# Designing a Minibinder Against Salinicola Formate Dehydrogenase

The target is formate dehydrogenase from Salinicola, shown here as a chain that may be only one domain of the enzyme.

Target sequence: MNDSGHGGPTTPLIKMVNQISANNLHHGDDAQAADLVAAHLKKFWARSMKRQIIDYAGTDGGELSPVSRLAIARLKTMSSTVKDWEETSDAG

Starting binder sequence: SEEVEAFFLRRAEEAGSPELRENARLMIEFARELRRRDPAEYERDLPFMKEQFAEYAEYVRRQRAAQ

Predicted structure:
Amino acid sequence: MNDSGHGGPTTPLIKMVNQISANNLHHGDDAQAADLVAAHLKKFWARSMKRQIIDYAGTDGGELSPVSRLAIARLKTMSSTVKDWEETSDAG
Amino acid sequence: SEEVEAFFLRRAEEAGSPELRENARLMIEFARELRRRDPAEYERDLPFMKEQFAEYAEYVRRQRAAQ
């Protein structure tokens, strides 16, 4: 019937990140909430989970809440293999 | 496997959080699908998935006990 999102490992990840984001909405600022969610994902999600949710956000992302979408964008920056020197490259 | 699923459920039950119980069910679903799609990646990531979920469950438990 409408099980199109049921068949892959990404579906549970979407639900989890949206739940985490909802738990952080009480901070009152989407950007602040997104920082906390990104930190949560970085700390508590395994590599495969982070990779798959980042890929989903970059291809469709349609089921992600606004805070989740922003958090994953920040996580993507943090998850690059060049993360350790990212602040120097930004400074130019 | 059933041992992996029991691990996630037990950690969530110890925290006493309905949200974490749902998160555990979602973790089990993810682990099951990852194992089917990429068993080598599943084997590599499983120890981290377990350790990191246990850390999160402990964090939730401490937050609830502080109430």

Every structure and every binding outcome described below is computed by a prediction model, not measured in a laboratory.

## Trial 1: Phe30 to Trp with Tyr56 to Phe

What happens when Phe30, on the binder's second helix, becomes the larger Trp, while Tyr56 on the third helix loses its hydroxyl and becomes Phe?

Predicted affinity decreases, so the parent sequence stays as it is. In the parent, Phe30 lies against the target's Pro9, Pro12, Leu13, Ser48, Met49 and Gln52. Trp30 keeps all of these except Pro12. Residue 56 touches the target's His40 and Phe44 with or without its hydroxyl. Elsewhere, the binder's Gln52 loses its hydrogen bond to the backbone of the target's Ala46, although binder Phe48 gains contact with Trp45 and Ala46. Trp may be too bulky for the space Phe fills, but the paired substitutions cannot be separated.

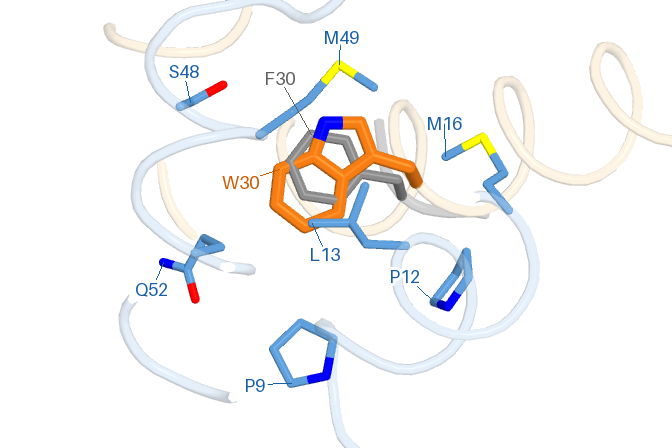
Phe30 to Trp, with the old side chain in gray, the new one in orange and target residues including Pro9, Pro12, Leu13 and Met49 in blue. Dashes in these pictures mark polar contacts in a single prediction; the description keeps to bonds found in a majority of the models.

## Trial 2: Phe30 to Leu

If Trp is larger than Phe, what does a smaller side chain do at the same place, with Leu at position 30 as the only substitution?

It is expected to hurt binding badly, and the parent sequence keeps Phe30. The model no longer settles on a reliable placement for the binder, so there are no new contacts to compare with the six target residues Phe30 reaches. Leu is still nonpolar but smaller and without a ring, so it probably fills this broad, mostly greasy patch less well.

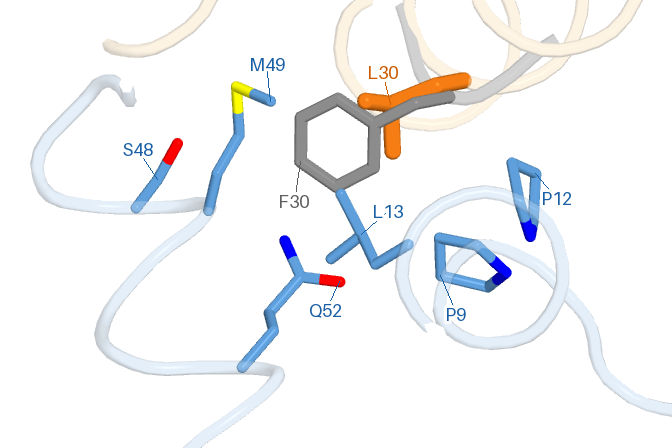
Phe30 to Leu, shown with the target's Pro9, Pro12, Leu13, Ser48, Met49 and Gln52.

## Trial 3: Met27 to Tyr

Met27 sits on the second helix, close to Phe30. Could a Tyr there, with its ring and its hydroxyl, serve better?

By the model, this variant is less likely to bind, and Met27 stays. The contacts alone would suggest otherwise: Tyr27 still touches the target's Met16 and Met49, as Met27 does, and adds a hydrogen bond to the backbone of the target's Phe44. The contacts do not explain the loss. An extra hydrogen bond is evidently no guarantee of a better prediction.

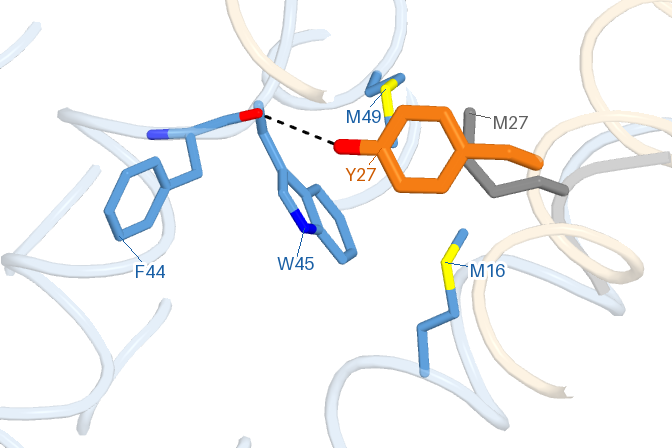
Met27 to Tyr, shown with the target's Met16, Phe44, Trp45 and Met49.

## Trial 4: Glu22 to Ser with Asp45 to Arg

Two acidic residues go at once: Glu22 on the second helix becomes the small, neutral Ser, and Asp45 on the third becomes the positively charged Arg. What follows?

There is a large predicted loss, and neither substitution is kept. Asp45 normally touches the target's Ser48 and hydrogen-bonds to both its side chain and its backbone, while Glu22 only grazes Gln19. With both changed, no dependable placement emerges. Arg45 brings positive charge to a site that already holds the target's Arg47 and Arg51, which is a likely problem, though Ser22 could contribute too.

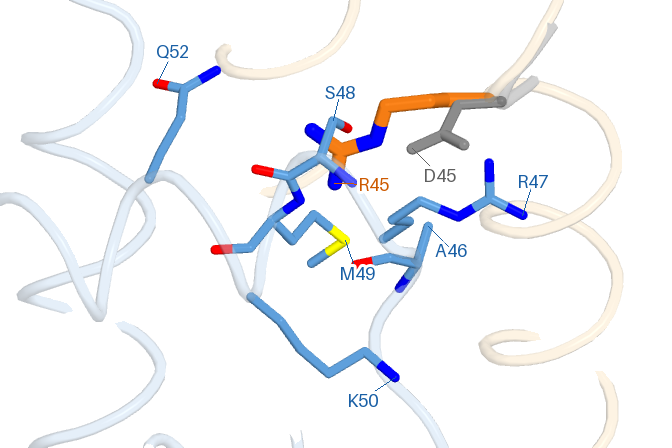
Asp45 to Arg, with the variant laid onto the earlier design's pose, beside target residues including Ala46, Arg47, Ser48 and Lys50.

## Trial 5: Leu26 to Ile with Glu29 to Leu

On the second helix, Leu26 becomes its isomer Ile, and the charged Glu29 becomes a nonpolar Leu. Does more grease help against this target?

Predicted affinity decreases sharply, and the parent sequence is unchanged. Yet the listed contacts are the same before and after: residue 26 touches the target's Pro12, Lys15 and Met16, and residue 29 touches Pro12. Nothing in them accounts for so large a drop, nor shows which substitution matters more. A preserved list of contacts can hide a poorer fit.

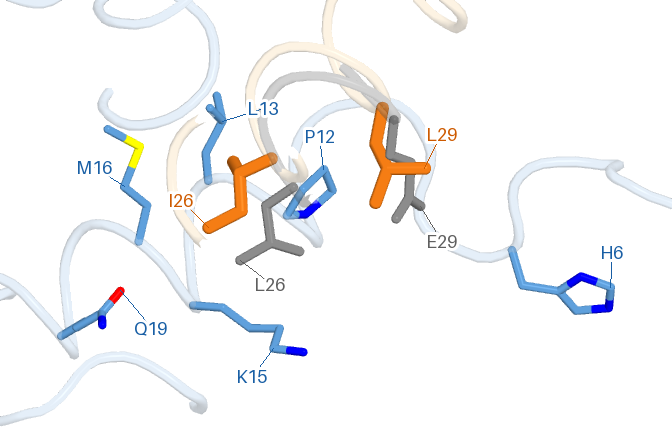
Leu26 to Ile and Glu29 to Leu, shown with target residues including Pro12, Lys15, Met16 and Gln19.

## Trial 6: Gln52 to Gly

Gln52 lies on the third helix. What if its whole side chain is removed by a substitution to Gly?

This is predicted to improve binding, so Gly52 joins the parent sequence. On paper the interface gets thinner. Gln52 rests against the target's Phe44 and hydrogen-bonds to the backbone of Ala46; Gly52 keeps only a marginal touch on Phe44. In partial exchange, binder Phe48 now meets Ala46. Whether that exchange accounts for the gain is not clear from the contacts, but the Gln side chain is evidently not needed here.

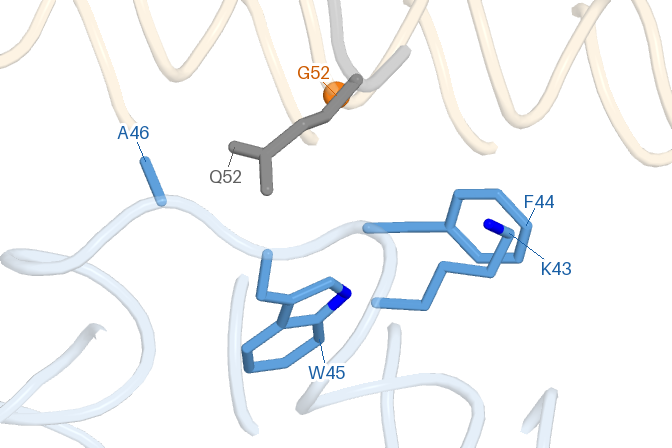
Gln52 to Gly, shown with the target's Lys43, Phe44, Trp45 and Ala46.

## Trial 7: Phe30 to Leu with Phe48 to Trp

With Gly52 in place, does Leu at position 30 fare any better when Phe48, on the third helix, also becomes Trp?

The pair is expected to hurt binding greatly, and both Phe residues remain. This time the model does place the binder, but Leu30 reaches only the target's Pro12, Leu13 and Met49, giving up Pro9, Ser48 and Gln52. Trp48 touches Ala46 just as Phe48 does. Binder Leu34 and Tyr59 pick up Pro9 and Phe44, while Leu26, Glu33 and Asp45 each lose a contact or hydrogen bond. The smaller reach of Leu30 is a plausible cause, though Trp48 is not cleared.

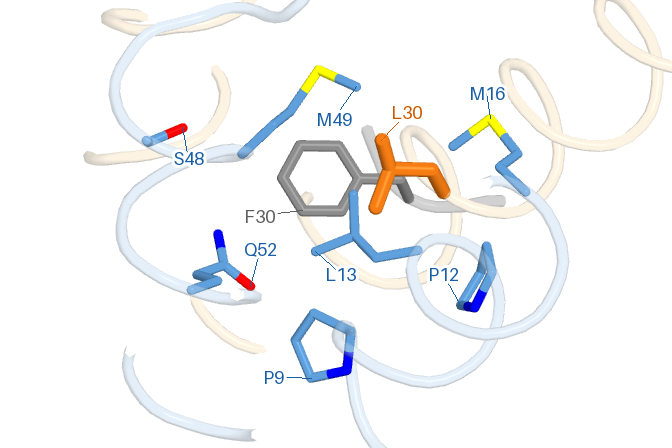
Phe30 to Leu, shown with target residues including Pro9, Pro12, Leu13, Ser48 and Met49.

## Trial 8: Glu41 to Ala with Glu55 to His

Two Glu residues on the third helix change together, Glu41 to the small Ala and Glu55 to the ring-bearing His. How does the binder cope without them?

Poorly: the model gives a large loss in predicted affinity, and both Glu residues stay. Glu41 touches the target's Ser48 and forms a salt bridge with Arg51; Ala41 has no charge to offer and only brushes Ser48. His55 still lies on Phe44, as Glu55 does. Binder Phe30 also loses Pro9. The missing salt bridge is a reasonable suspect, but the trial does not isolate it.

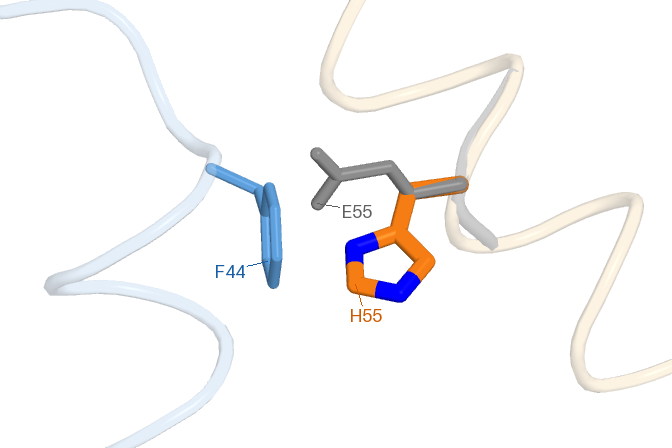
Glu55 to His, with the old binder laid onto the new pose, beside the target's Phe44.

## Trial 9: Glu33 to Gln with Leu34 to Lys

Neighbors on the second helix change here, Glu33 to its neutral counterpart Gln and the nonpolar Leu34 to the charged Lys. What does the model make of this?

It predicts a loss, and the parent sequence stands. Glu33 sits against the target's Gly8 and Pro9, whereas Gln33 meets them only loosely. Leu34, already a peripheral neighbor of Pro9, Ser48 and Gln52, becomes a Lys that comes near Gln52 alone. Binder Phe30 drops Pro9 and Ser48, and Asp45 loses its hydrogen bond to the Ser48 backbone. Putting charge where a nonpolar residue sat may disturb its neighbors, but Gln33 could share the blame.

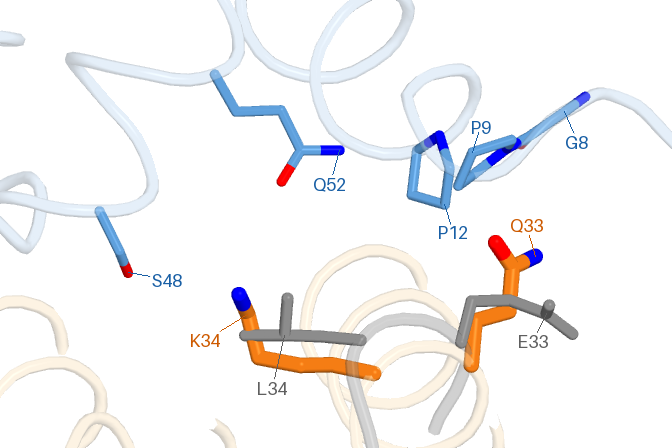
Glu33 to Gln and Leu34 to Lys, shown with the target's Gly8, Pro9, Pro12, Ser48 and Gln52.

## Trial 10: Leu26 to Asp with Glu41 to Lys

Now Leu26 on the second helix becomes the acidic Asp, and Glu41 on the third has its charge reversed to Lys. Can the interface absorb both?

The variant is much less likely to bind, by the model, and neither substitution is carried forward. No trustworthy placement is found. What is at stake is clear from the parent: Leu26 covers the target's Pro12, Lys15 and Met16, and Glu41 pairs with Arg51. Asp26 puts charge among partly greasy contacts, and Lys41 would repel Arg51 rather than attract it. Either could be responsible.

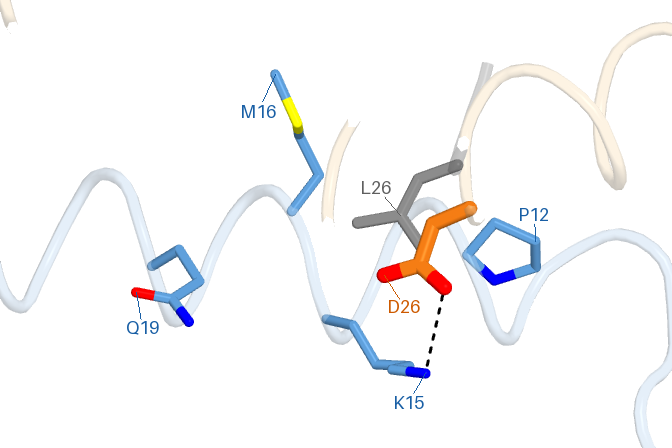
Leu26 to Asp, shown with the target's Pro12, Lys15, Met16 and Gln19.

## Trial 11: Phe30 to Asp with Glu41 to Ala

What if position 30 turns from aromatic to acidic, Phe30 to Asp, while Glu41 again becomes Ala?

A large predicted loss results, and the parent sequence is kept. The binder again has no reliable placement, so both sets of parental contacts are left without a counterpart. A short, charged Asp is a poor substitute for a large nonpolar ring facing Pro9, Pro12, Leu13 and Met49. The loss of Glu41, with its salt bridge to Arg51, may add to the damage.

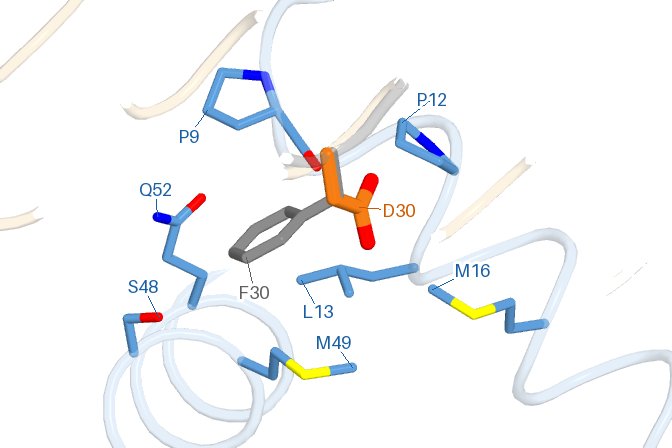
Phe30 to Asp, with the variant laid onto the earlier design's pose, beside target residues including Pro9, Pro12, Leu13 and Met49.

## Trial 12: Glu55 to Asp

Glu55, on the third helix, can be shortened without losing its charge. Does Asp do the same job?

Predicted affinity stays about the same, and the parent sequence keeps Glu55. Both side chains lie against the target's Phe44. The one new feature is unfavorable in principle: the binder's Arg44 comes close to the target's Arg47, which has the same charge. Keeping both the acid and the Phe44 contact probably explains why so little changes.

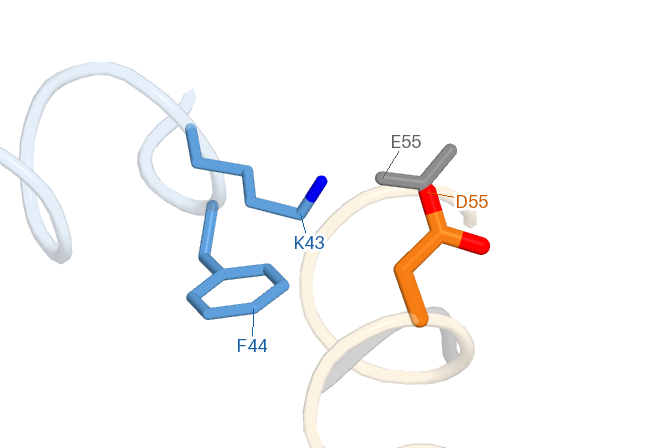
Glu55 to Asp, shown with the target's Lys43 and Phe44.

## Trial 13: Leu34 to His

Leu34 returns, this time alone. Is a polar, ring-bearing His a better choice at the edge of the second helix's contact surface?

The substitution is predicted to impair binding, so Leu34 remains. His34 does gain something specific, a hydrogen bond to the target's Ser48, where Leu34 has only loose contact with Pro9, Ser48 and Gln52. But binder Phe30 loses Pro9 and Ser48, and Glu41 loses Ser48. The new bond seems to cost more in neighboring contacts than it returns.

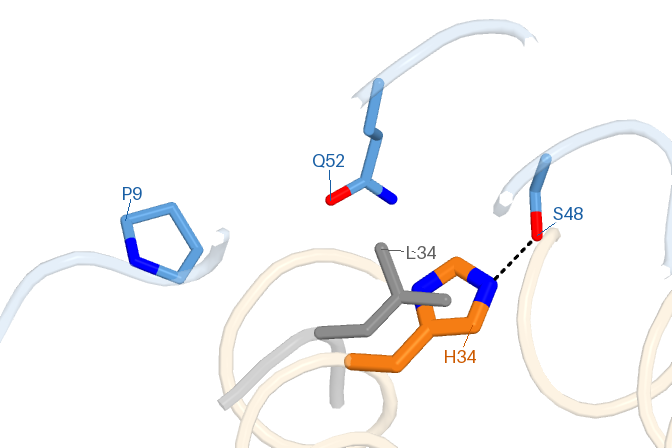
Leu34 to His, shown with the target's Pro9, Ser48 and Gln52.

## Trial 14: Asn23 to Gln with Arg37 to Glu

At one end of the second helix's contact surface, Asn23 becomes the longer Gln; toward the other, Arg37 has its charge reversed to Glu. What is the combined effect?

The pair is predicted to improve binding, and both substitutions enter the parent sequence beside Gly52. Asn23 touches only the target's Met16. Gln23 touches Met16, Gln19 and Ile20, and hydrogen-bonds to Gln19 and to the backbone of Met16. Residue 37 stays against Pro9 in either form, and binder Glu22 now meets Gln19. The longer amide's extra reach is a likely contributor, but Glu37 was never tested separately.

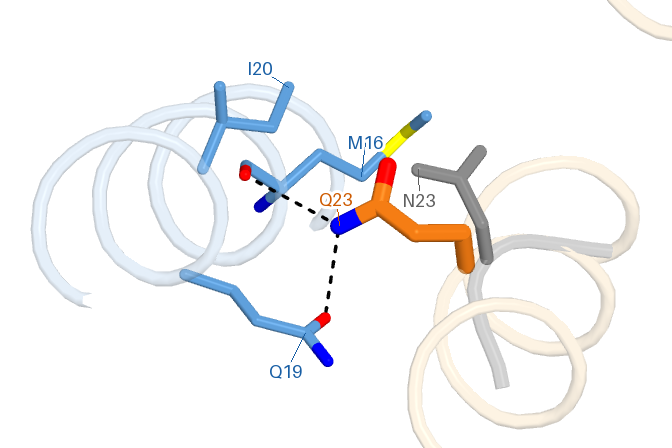
Asn23 to Gln, shown with the target's Met16, Gln19 and Ile20.

## Trial 15: Arg44 to Leu

Arg44 is on the third helix. Does swapping its positive charge for a nonpolar Leu matter?

Hardly, by the model: predicted affinity is about level, and Arg44 stays. Neither side chain makes a steady contact with the target, which fits the flat result. Positions like this one may be free to serve other needs, such as solubility, where an exposed Leu is usually the poorer choice.

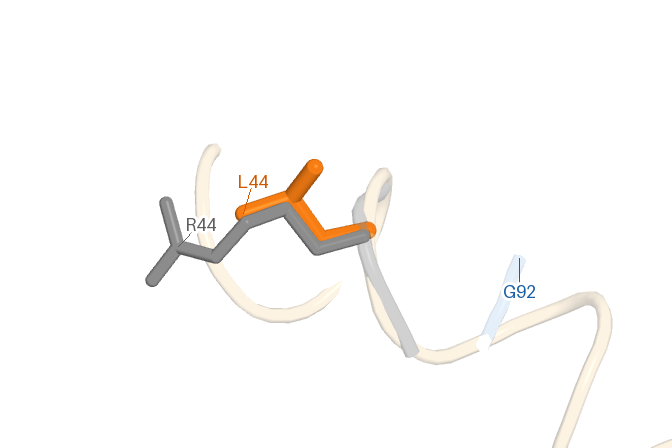
Arg44 to Leu, shown with the target's Gly92.

## Trial 16: Glu19 to Tyr

Glu19 stands near the start of the second helix. Would a large aromatic Tyr find more to hold there?

It finds a little more, yet predicted binding is essentially unchanged, and Glu19 is retained. Glu19 touches the target's Gln19 and Asn23, and its backbone hydrogen-bonds to Gln19. Tyr19 touches both residues and adds Ile20, but that backbone hydrogen bond is gone and binder Glu22 no longer meets Gln19. Gains and losses appear roughly to cancel.

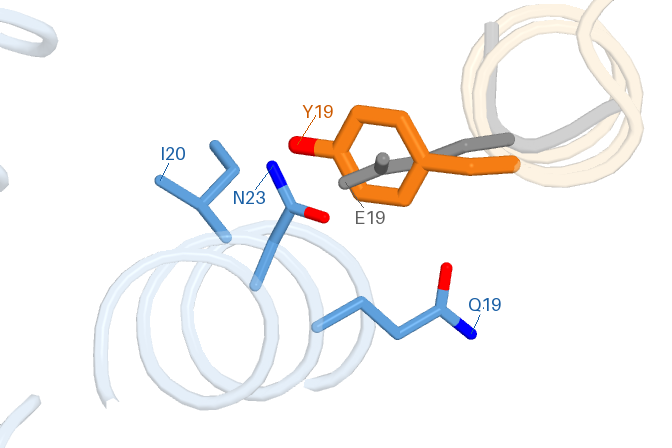
Glu19 to Tyr, shown with the target's Gln19, Ile20 and Asn23.

## Trial 17: Phe48 to Leu

Phe48, on the third helix, is a large aromatic residue. Is its ring required, or will Leu do?

Leu does about as well in the prediction, and the parent sequence keeps Phe48. Each side chain touches the target's Ala46 and nothing else steadily. Ala46 is small, so a modest nonpolar partner is probably enough.

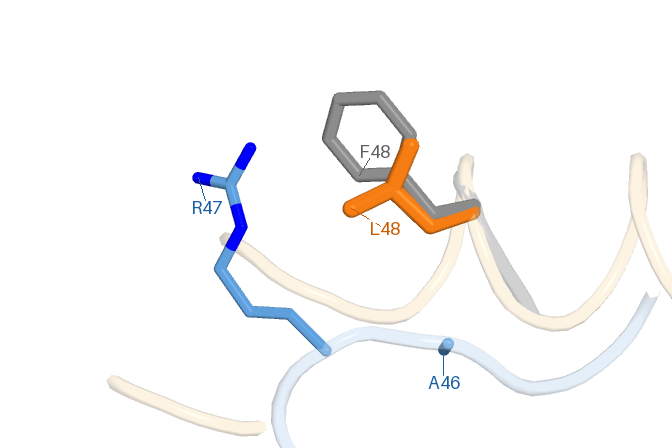
Phe48 to Leu, shown with the target's Ala46 and Arg47.

## The Best Design

The best design overall is the parent sequence as it now stands, with Gln52 to Gly, Asn23 to Gln and Arg37 to Glu. Its predicted affinity is far better than that of the starting binder, and the model places it with confidence.

Final binder sequence: SEEVEAFFLRRAEEAGSPELREQARLMIEFARELRREDPAEYERDLPFMKEGFAEYAEYVRRQRAAQ

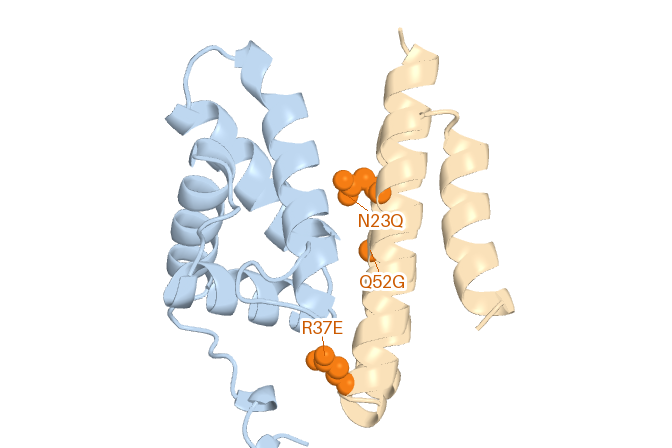
The whole final complex, with the target in pale blue, the binder in pale orange and the side chains that differ from the start as orange spheres.

## What This Target Wants From a Binder

The predictions favor a nonpolar core on the binder's second helix, facing the target's Pro9, Pro12, Leu13, Met16 and Met49. Phe30 is its center: Leu alone is much worse there, and Trp and Asp also fail, though each came with a second substitution. Met27 is preferred to Tyr, and Leu34 to His. Leu26 looks important too, but its variants were only tried in pairs.

Around that core, the third helix seems to want acids. Asp45 hydrogen-bonds to the target's Ser48, and Glu41 lies beside Ser48 and can pair with Arg51. Every variant at these two positions is predicted to be much worse, always with a partner substitution, so the lesson is probable rather than proven. Position 55 accepts Glu or Asp against Phe44.

At position 23, a longer amide that reaches Met16, Gln19 and Ile20 is favored, with credit shared with Glu37. Gly is favored over Gln at position 52, while positions 19, 44 and 48 tolerate the single changes tried.

What to avoid, on these predictions, is shrinking or charging position 30, placing positive charge near Arg47 and Arg51, and trusting an added hydrogen bond by itself. Tyr27 and His34 each gain one and still do worse, whereas Gly52 gives one up and does better.